How can a small helical protein hold a surface that mixes oily side chains with positive charges? The site on this target, a bacterial peptidase C39-like domain-containing protein, sets tryptophan and leucine among lysine, arginine and polar loops, so a binder must cover nonpolar atoms without stranding charged ones. Every structure and binding outcome here is computed, with interfaces judged from models rather than measured.

Target sequence: MTQIKYVSKRNYSDKKPWLQFGAPNRNEYEKWSPEVCGICCLKMIGDAYGFTSNTSLYQLAMECKQKGGFKELPTGEIQGVFHKPLLDLARSYGLDGNIESNLDLEKITAALQNDRFVILSLDKSKVDPRLKGGHLVLVHAYESASETFLINDPEPILAEDGQNVEIDFNRLEKISNKKGLIIWQGEKI

Starting binder: SPNLTPEEREEEKEEEREDEIEGLKNYLITLTNVVKAVKQMTKEDREDIIEVLEELRRKFESHGVLSEEDSNTIDALIAKLRSA

Here is the predicted structure of the unmutated complex.
Amino acid sequence: MTQIKYVSKRNYSDKKPWLQFGAPNRNEYEKWSPEVCGICCLKMIGDAYGFTSNTSLYQLAMECKQKGGFKELPTGEIQGVFHKPLLDLARSYGLDGNIESNLDLEKITAALQNDRFVILSLDKSKVDPRLKGGHLVLVHAYESASETFLINDPEPILAEDGQNVEIDFNRLEKISNKKGLIIWQGEKI
Amino acid sequence: SPNLTPEEREEEKEEEREDEIEGLKNYLITLTNVVKAVKQMTKEDREDIIEVLEELRRKFESHGVLSEEDSNTIDALIAKLRSA
Repeated sequence: MTQIKYVSKRNYSDKKPWLQFGAPNRNEYEKWSPEVCGICCLKMIGDAYGFTSNTSLYQLAMECKQKGGFKELPTGEIQGVFHKPLLDLARSYGLDGNIESNLDLEKITAALQNDRFVILSLDKSKVDPRLKGGHLVLVHAYESASETFLINDPEPILAEDGQNVEIDFNRLEKISNKKGLIIWQGEKI
Repeated sequence: SPNLTPEEREEEKEEEREDEIEGLKNYLITLTNVVKAVKQMTKEDREDIIEVLEELRRKFESHGVLSEEDSNTIDALIAKLRSA
């Protein structure tokens, strides 16, 4: 069983979070740390296989940006992460996967049962109407007897703690955008 | 954990120590990459990194795993930060 170590884009107990993030300065940390939910999900998967253990979130985000994963608007707004570049980044680290535009819970359950991981897009406004936009989380386990999923949430919105959040089938269906990525370990080179 | 045999408890302690040391080594790699951008840093940023590098040295020392190579790496990074 591949073990997952939780990765958050914030560490509330860290006194120098910009260095743990791997940013070259505080301004880059403040600019990019809000944008890295999907990068955190990829790092959790990559770290489980040892592929990304010594690669910071900042480095992953910049590599993803170079692959077209983020778009900076003239207003300073950053759009992303876009799923194809995130998959391209995953593949560059020895992972593989599929982009899913019809990612219902049956597909998620099947992926988990085949030792795969799911990066799932949620609609934040359906979790809390004061929030807006999409949010990427890692779905890493399913318990069929209780019909519950285990989710790692890199910026906690589902519960106070983002690690191993339990969410039942009915709630997840209501908040899911039904799109994301299925990721697994790639073939050895 | 209170339900482990003495042997299982010793294995768990060794795994935790190895994980911590691996994390320290990964953090040193991260800081090495961060310092490549030294020209983009304020004086305060450079001082913060120096403090973290000295703390990292102390943590390696406390585990008995501070190699001459890692010590030289830390020294070189600090020198680069001070000379910027």

Each mutant is compared with the template, the best design so far. Mutations are always in the binder, and residues of the target are marked as such.

What happens with asparagine in place of Tyr27 and alanine in place of Val52?

Result: Predicted binding is greatly reduced, and the mutant cannot be placed reliably. Tyr27, on the first helix, lies against target Leu19 and Gln20; Val52, on the second, against target Lys16 and Leu19. Shrinking both probably uncovers the leucine from two sides.

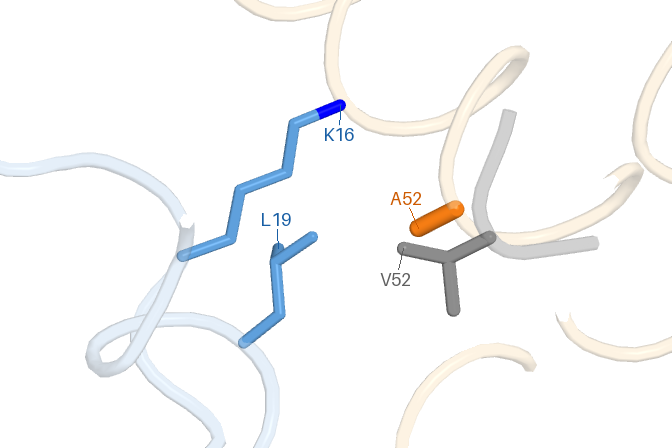
Alanine in place of Val52 near target Lys16 and Leu19, with the old side chain gray, the new one orange and target residues blue. Here and below, any dashes link polar atoms that lie close in one sampled model; the text counts only contacts that most of the models share.

What about asparagine in place of Asp19, serine in place of Asn33 and serine in place of Asp45?

Result: Predicted binding is again sharply reduced, with no dependable model of the complex. Asp19 and Asn33 only graze the target, whereas Asp45 touches target Trp18 and forms a salt bridge with target Arg26. Losing that charge pair is the likeliest cause.

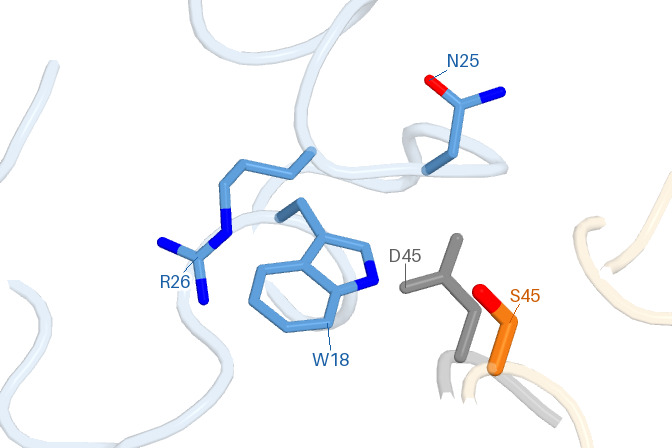
Serine in place of Asp45, with target Trp18, Asn25 and Arg26.

How does glutamate fare in place of both Asp45 and Asp48?

Result: Predicted binding is improved. Both second-helix acids keep their salt bridges to target Arg26 while growing by one carbon. Glu45 now also reaches target Asn25 and hydrogen-bonds to the Arg26 backbone, and Glu48 hydrogen-bonds to target Trp18. The extra reach apparently outweighs a lost salt bridge between binder Glu51 and target Lys16. This mutant becomes the template.

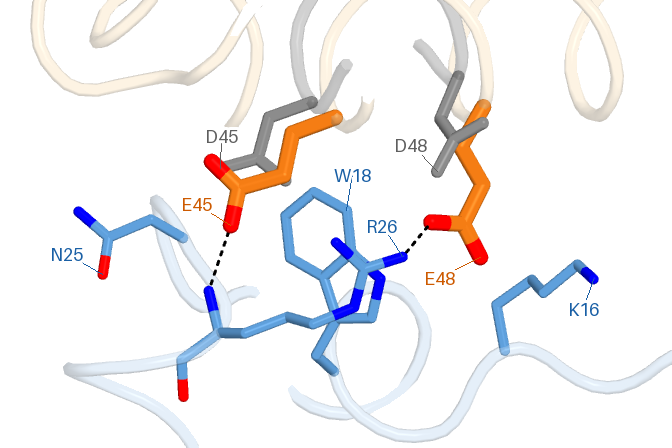
Glutamates in place of Asp45 and Asp48, with target Lys16, Trp18, Asn25 and Arg26.

What follows from glutamate in place of Asp19 and aspartate in place of Glu45?

Result: Predicted binding is reduced. Position 19 loses the salt bridge it makes with target Lys5 in the template. The shorter Asp45 still pairs with target Arg26 but gives up the backbone hydrogen bond and the contact with target Asn25. Hydrogen bonds from binder Gln40 and Glu48 also disappear.

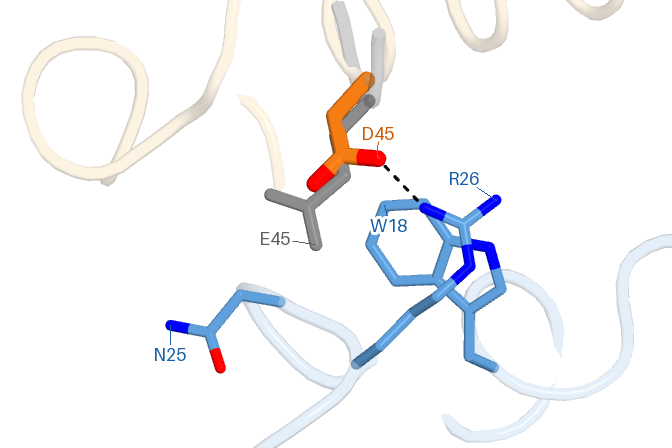
Aspartate in place of Glu45, with target Trp18, Asn25 and Arg26.

And phenylalanine in place of Glu20, with leucine in place of Val34?

Result: This pair greatly reduces predicted binding and leaves the binder's position uncertain. Glu20 has no lasting target contact, but Val34 rests on the target loop at Gly22 and Ala23, where a longer side chain may not fit.

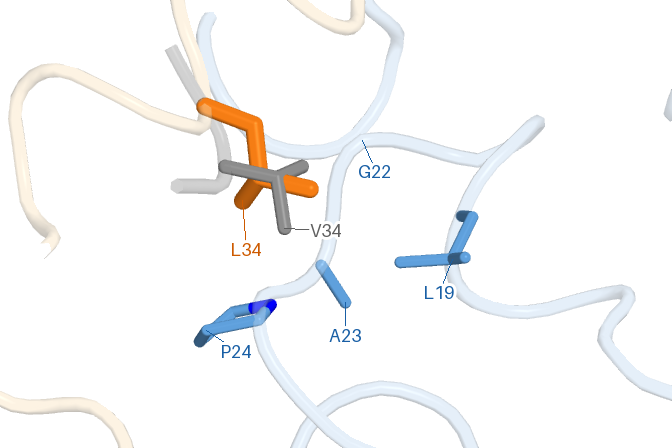
Leucine in place of Val34, with target Leu19, Gly22, Ala23 and Pro24.

What if serine in place of Asn26 accompanies aspartate in place of Glu45?

Result: Predicted binding is essentially unchanged, so the template stays. Asp45 sheds the same contacts as before, but Ser26 hydrogen-bonds to target Asn54 and the backbone of target Ser53, which the template's Asn26 only brushes. Gain and loss may cancel.

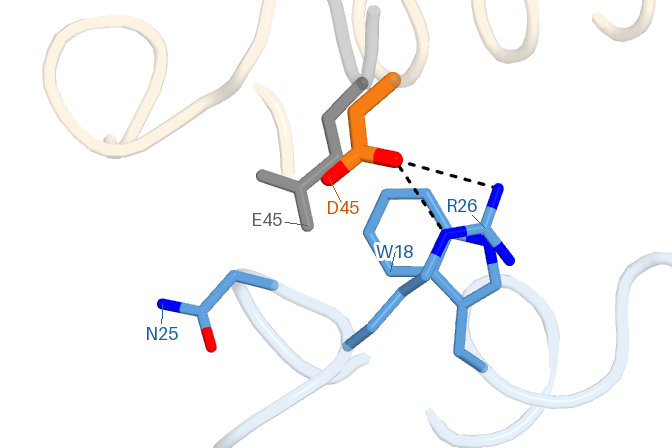
Aspartate in place of Glu45, beside target Trp18, Asn25 and Arg26.

What comes of glycine in place of Glu20 and glutamine in place of Ala37?

Result: The mutant's predicted binding is reduced. Position 37 still touches target Pro24, now joined by binder Gln40, but Glu45 loses its salt bridge to target Arg26 and Glu48 its hydrogen bond to target Trp18. Bulkier glutamine may shift the binder, or flexible glycine may loosen its helix.

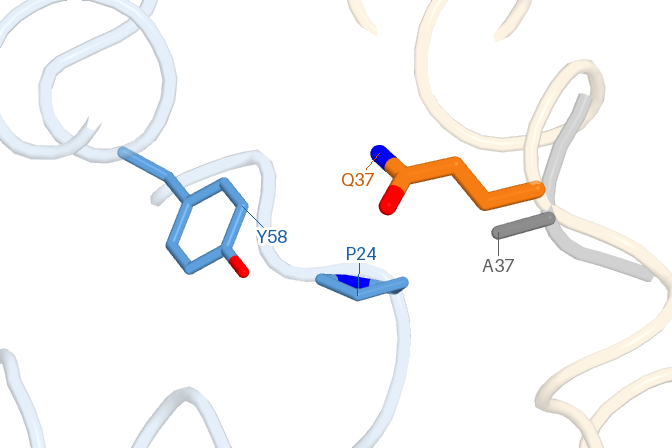
Glutamine in place of Ala37, with target Pro24 and Tyr58.

How about glutamate in place of Asp19, aspartate in place of Gly23 and lysine in place of Glu61?

Result: Together they improve predicted binding, and all three enter the template. Glu19 keeps the salt bridge to target Lys5, and Asp23 adds another where glycine made no steady contact. Lys61 stays clear of the target. The new charge pair is a plausible explanation, though it is not tested alone.

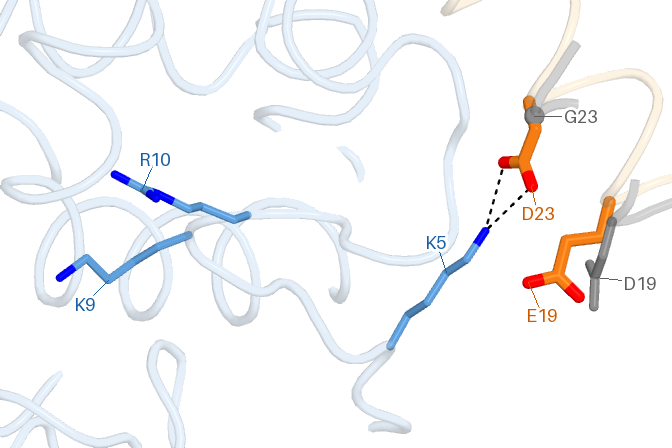
Glutamate in place of Asp19 and aspartate in place of Gly23, with target Lys5, Lys9 and Arg10.

What is the effect of arginine in place of Ile29, asparagine in place of Val34 and isoleucine in place of Glu48?

Result: Predicted binding is heavily reduced, and no trustworthy arrangement emerges. Ile29 lies against target Asn54, and Val34 offers the target loop a nonpolar surface that asparagine lacks. Isoleucine can replace neither Glu48's salt bridge nor its hydrogen bond. Any of these could matter.

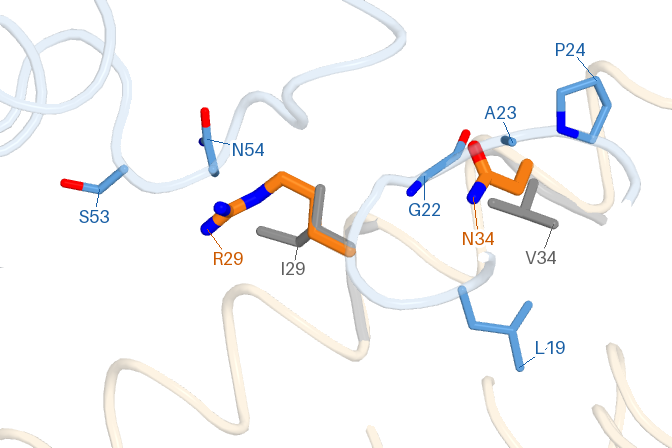
Arginine in place of Ile29 and asparagine in place of Val34, overlaid on the template's pose with target Leu19, Gly22, Ala23, Pro24, Ser53 and Asn54.

What about histidine in place of Ile29 and methionine in place of Glu45?

Result: Predicted binding is greatly reduced, with no reliable placement. Methionine has length but lacks the carboxylate that Glu45 presents to target Arg26. Histidine's ring may also sit poorly against target Asn54.

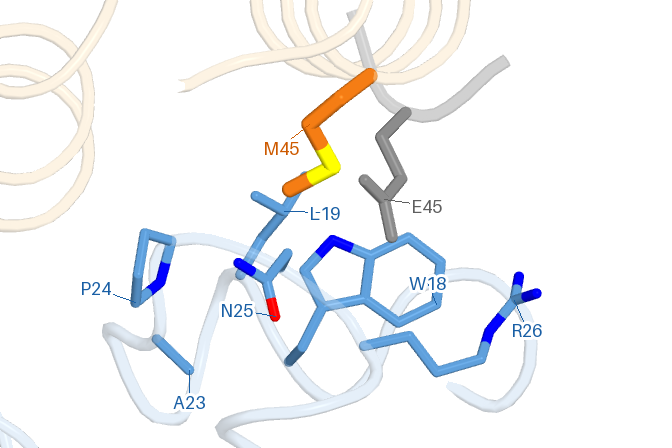
Methionine in place of Glu45, with target Trp18, Leu19, Ala23, Pro24, Asn25 and Arg26.

Suppose the mutant has glutamate in place of Gln40, lysine in place of Glu48 and alanine in place of Val52?

Result: A steep reduction in predicted binding follows, and the complex is uncertain. Lysine puts a positive charge where Glu48 sits between target Lys16 and Arg26, inviting repulsion, while alanine offers target Leu19 less cover. Gln40 bonds to target Asn25 through its backbone, which glutamate could in principle preserve.

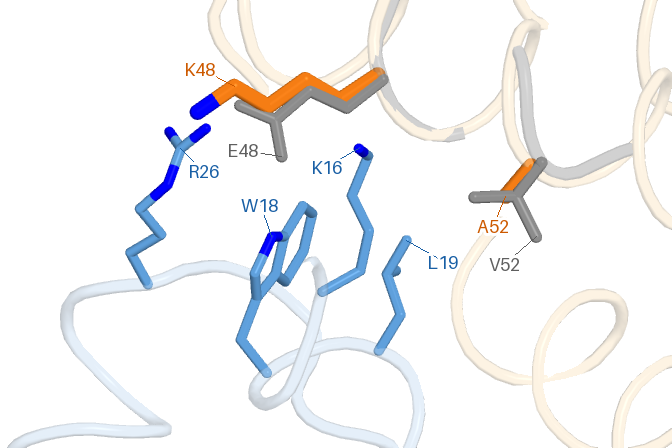
Lysine in place of Glu48 and alanine in place of Val52, overlaid on the template's pose with target Lys16, Trp18, Leu19 and Arg26.

What happens with threonine in place of Ile29 and alanine in place of Ile49?

Result: Predicted binding is improved, making this the template. Thr29 still touches target Asn54, a polar neighbor that may suit it. Ala49 keeps contact with target Leu19 but leaves target Trp18, which binder Met41 now meets. The smaller side chain perhaps lets the surfaces settle together differently.

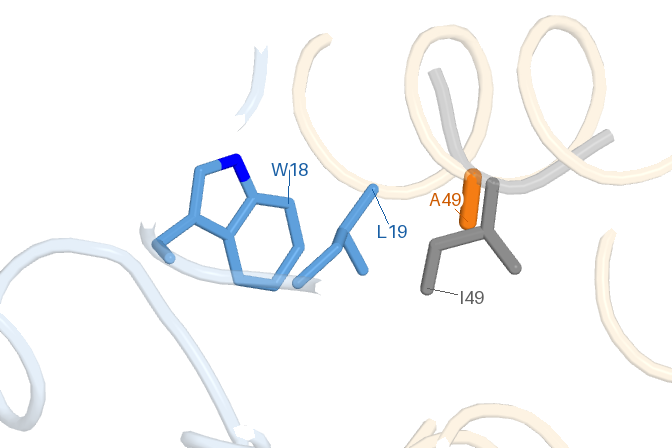
Alanine in place of Ile49, with target Trp18 and Leu19.

And valine in place of Glu22, with histidine in place of Asn26?

Result: Predicted binding stays about level, and the template is kept. Position 22 has no steady partner either way. His26 touches target Ser53 but loses the hydrogen bond to its backbone and the contact with target Asn54, so those seem dispensable here.

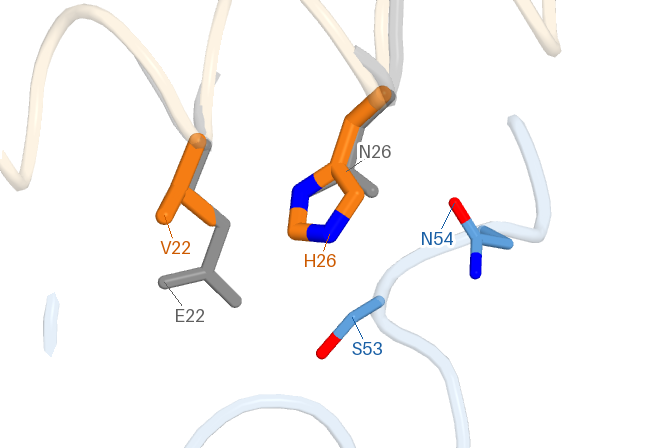
Valine in place of Glu22 and histidine in place of Asn26, with target Ser53 and Asn54.

How do tyrosine in place of Gln40 and arginine in place of Glu48 fare?

Result: They reduce predicted binding severely, leaving no credible pose. Arginine at 48 would face target Arg26 with like charge, where glutamate forms a salt bridge. Tyrosine may also crowd target Pro24, against which Gln40 rests.

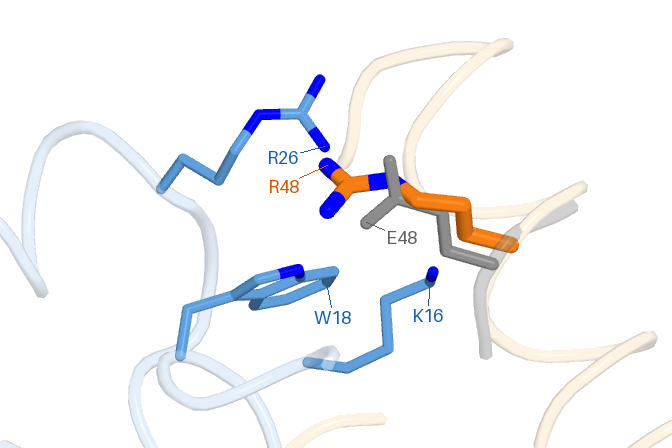
Arginine in place of Glu48, overlaid on the template's pose with target Lys16, Trp18 and Arg26.

What of aspartate in place of Glu19, tyrosine in place of Glu22 and arginine in place of Glu45?

Result: Predicted binding is greatly reduced, and the binder cannot be positioned with confidence. Positions 19 and 22 have little or no target contact in this template. Glu45 hydrogen-bonds to the backbone of target Arg26, so reversing its charge is the chief suspect.

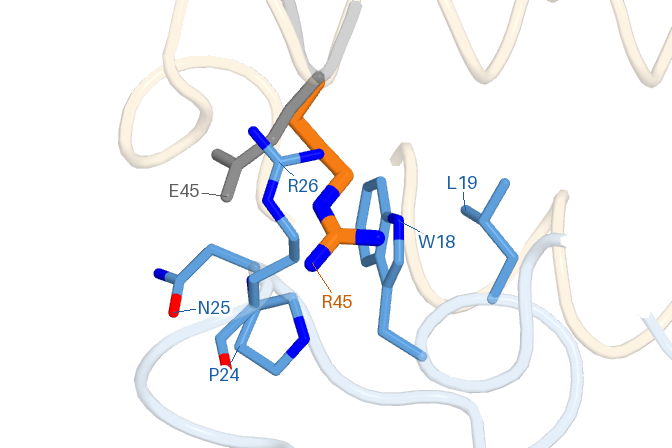
Arginine in place of Glu45, overlaid on the template's pose with target Trp18, Leu19, Pro24, Asn25 and Arg26.

The best design carries Glu19, Asp23, Thr29, Glu45, Glu48, Ala49 and Lys61. Its interface is confidently modelled, and its predicted binding is far better than at the start.

Final binder: SPNLTPEEREEEKEEEREEEIEDLKNYLTTLTNVVKAVKQMTKEEREEAIEVLEELRRKFKSHGVLSEEDSNTIDALIAKLRSA

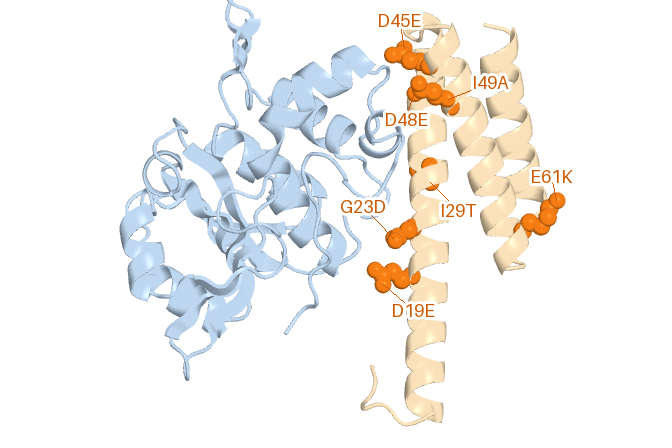
The final complex, with the target pale blue, the binder pale orange and side chains that differ from the start as orange spheres.

What, then, does this target want? The predictions favor acids at binder positions 45 and 48, preferably glutamates, beside target Trp18 and Arg26, and an aspartate at 23 for target Lys5. They favor nonpolar cover of target Leu19 by Tyr27, Leu31, Ala49 and Val52, with Met41 against target Trp18. Compact side chains suit the target's loops: Val34 and Ala37 along Gly22 to Pro24, and Thr29 beside Asn54. Position 26 appears tolerant.

The predictions argue against neutral or positive residues at 45 or 48, shrinking Val52, and replacing Val34 with leucine or asparagine. Because every mutant combines mutations, each of these preferences remains an inference.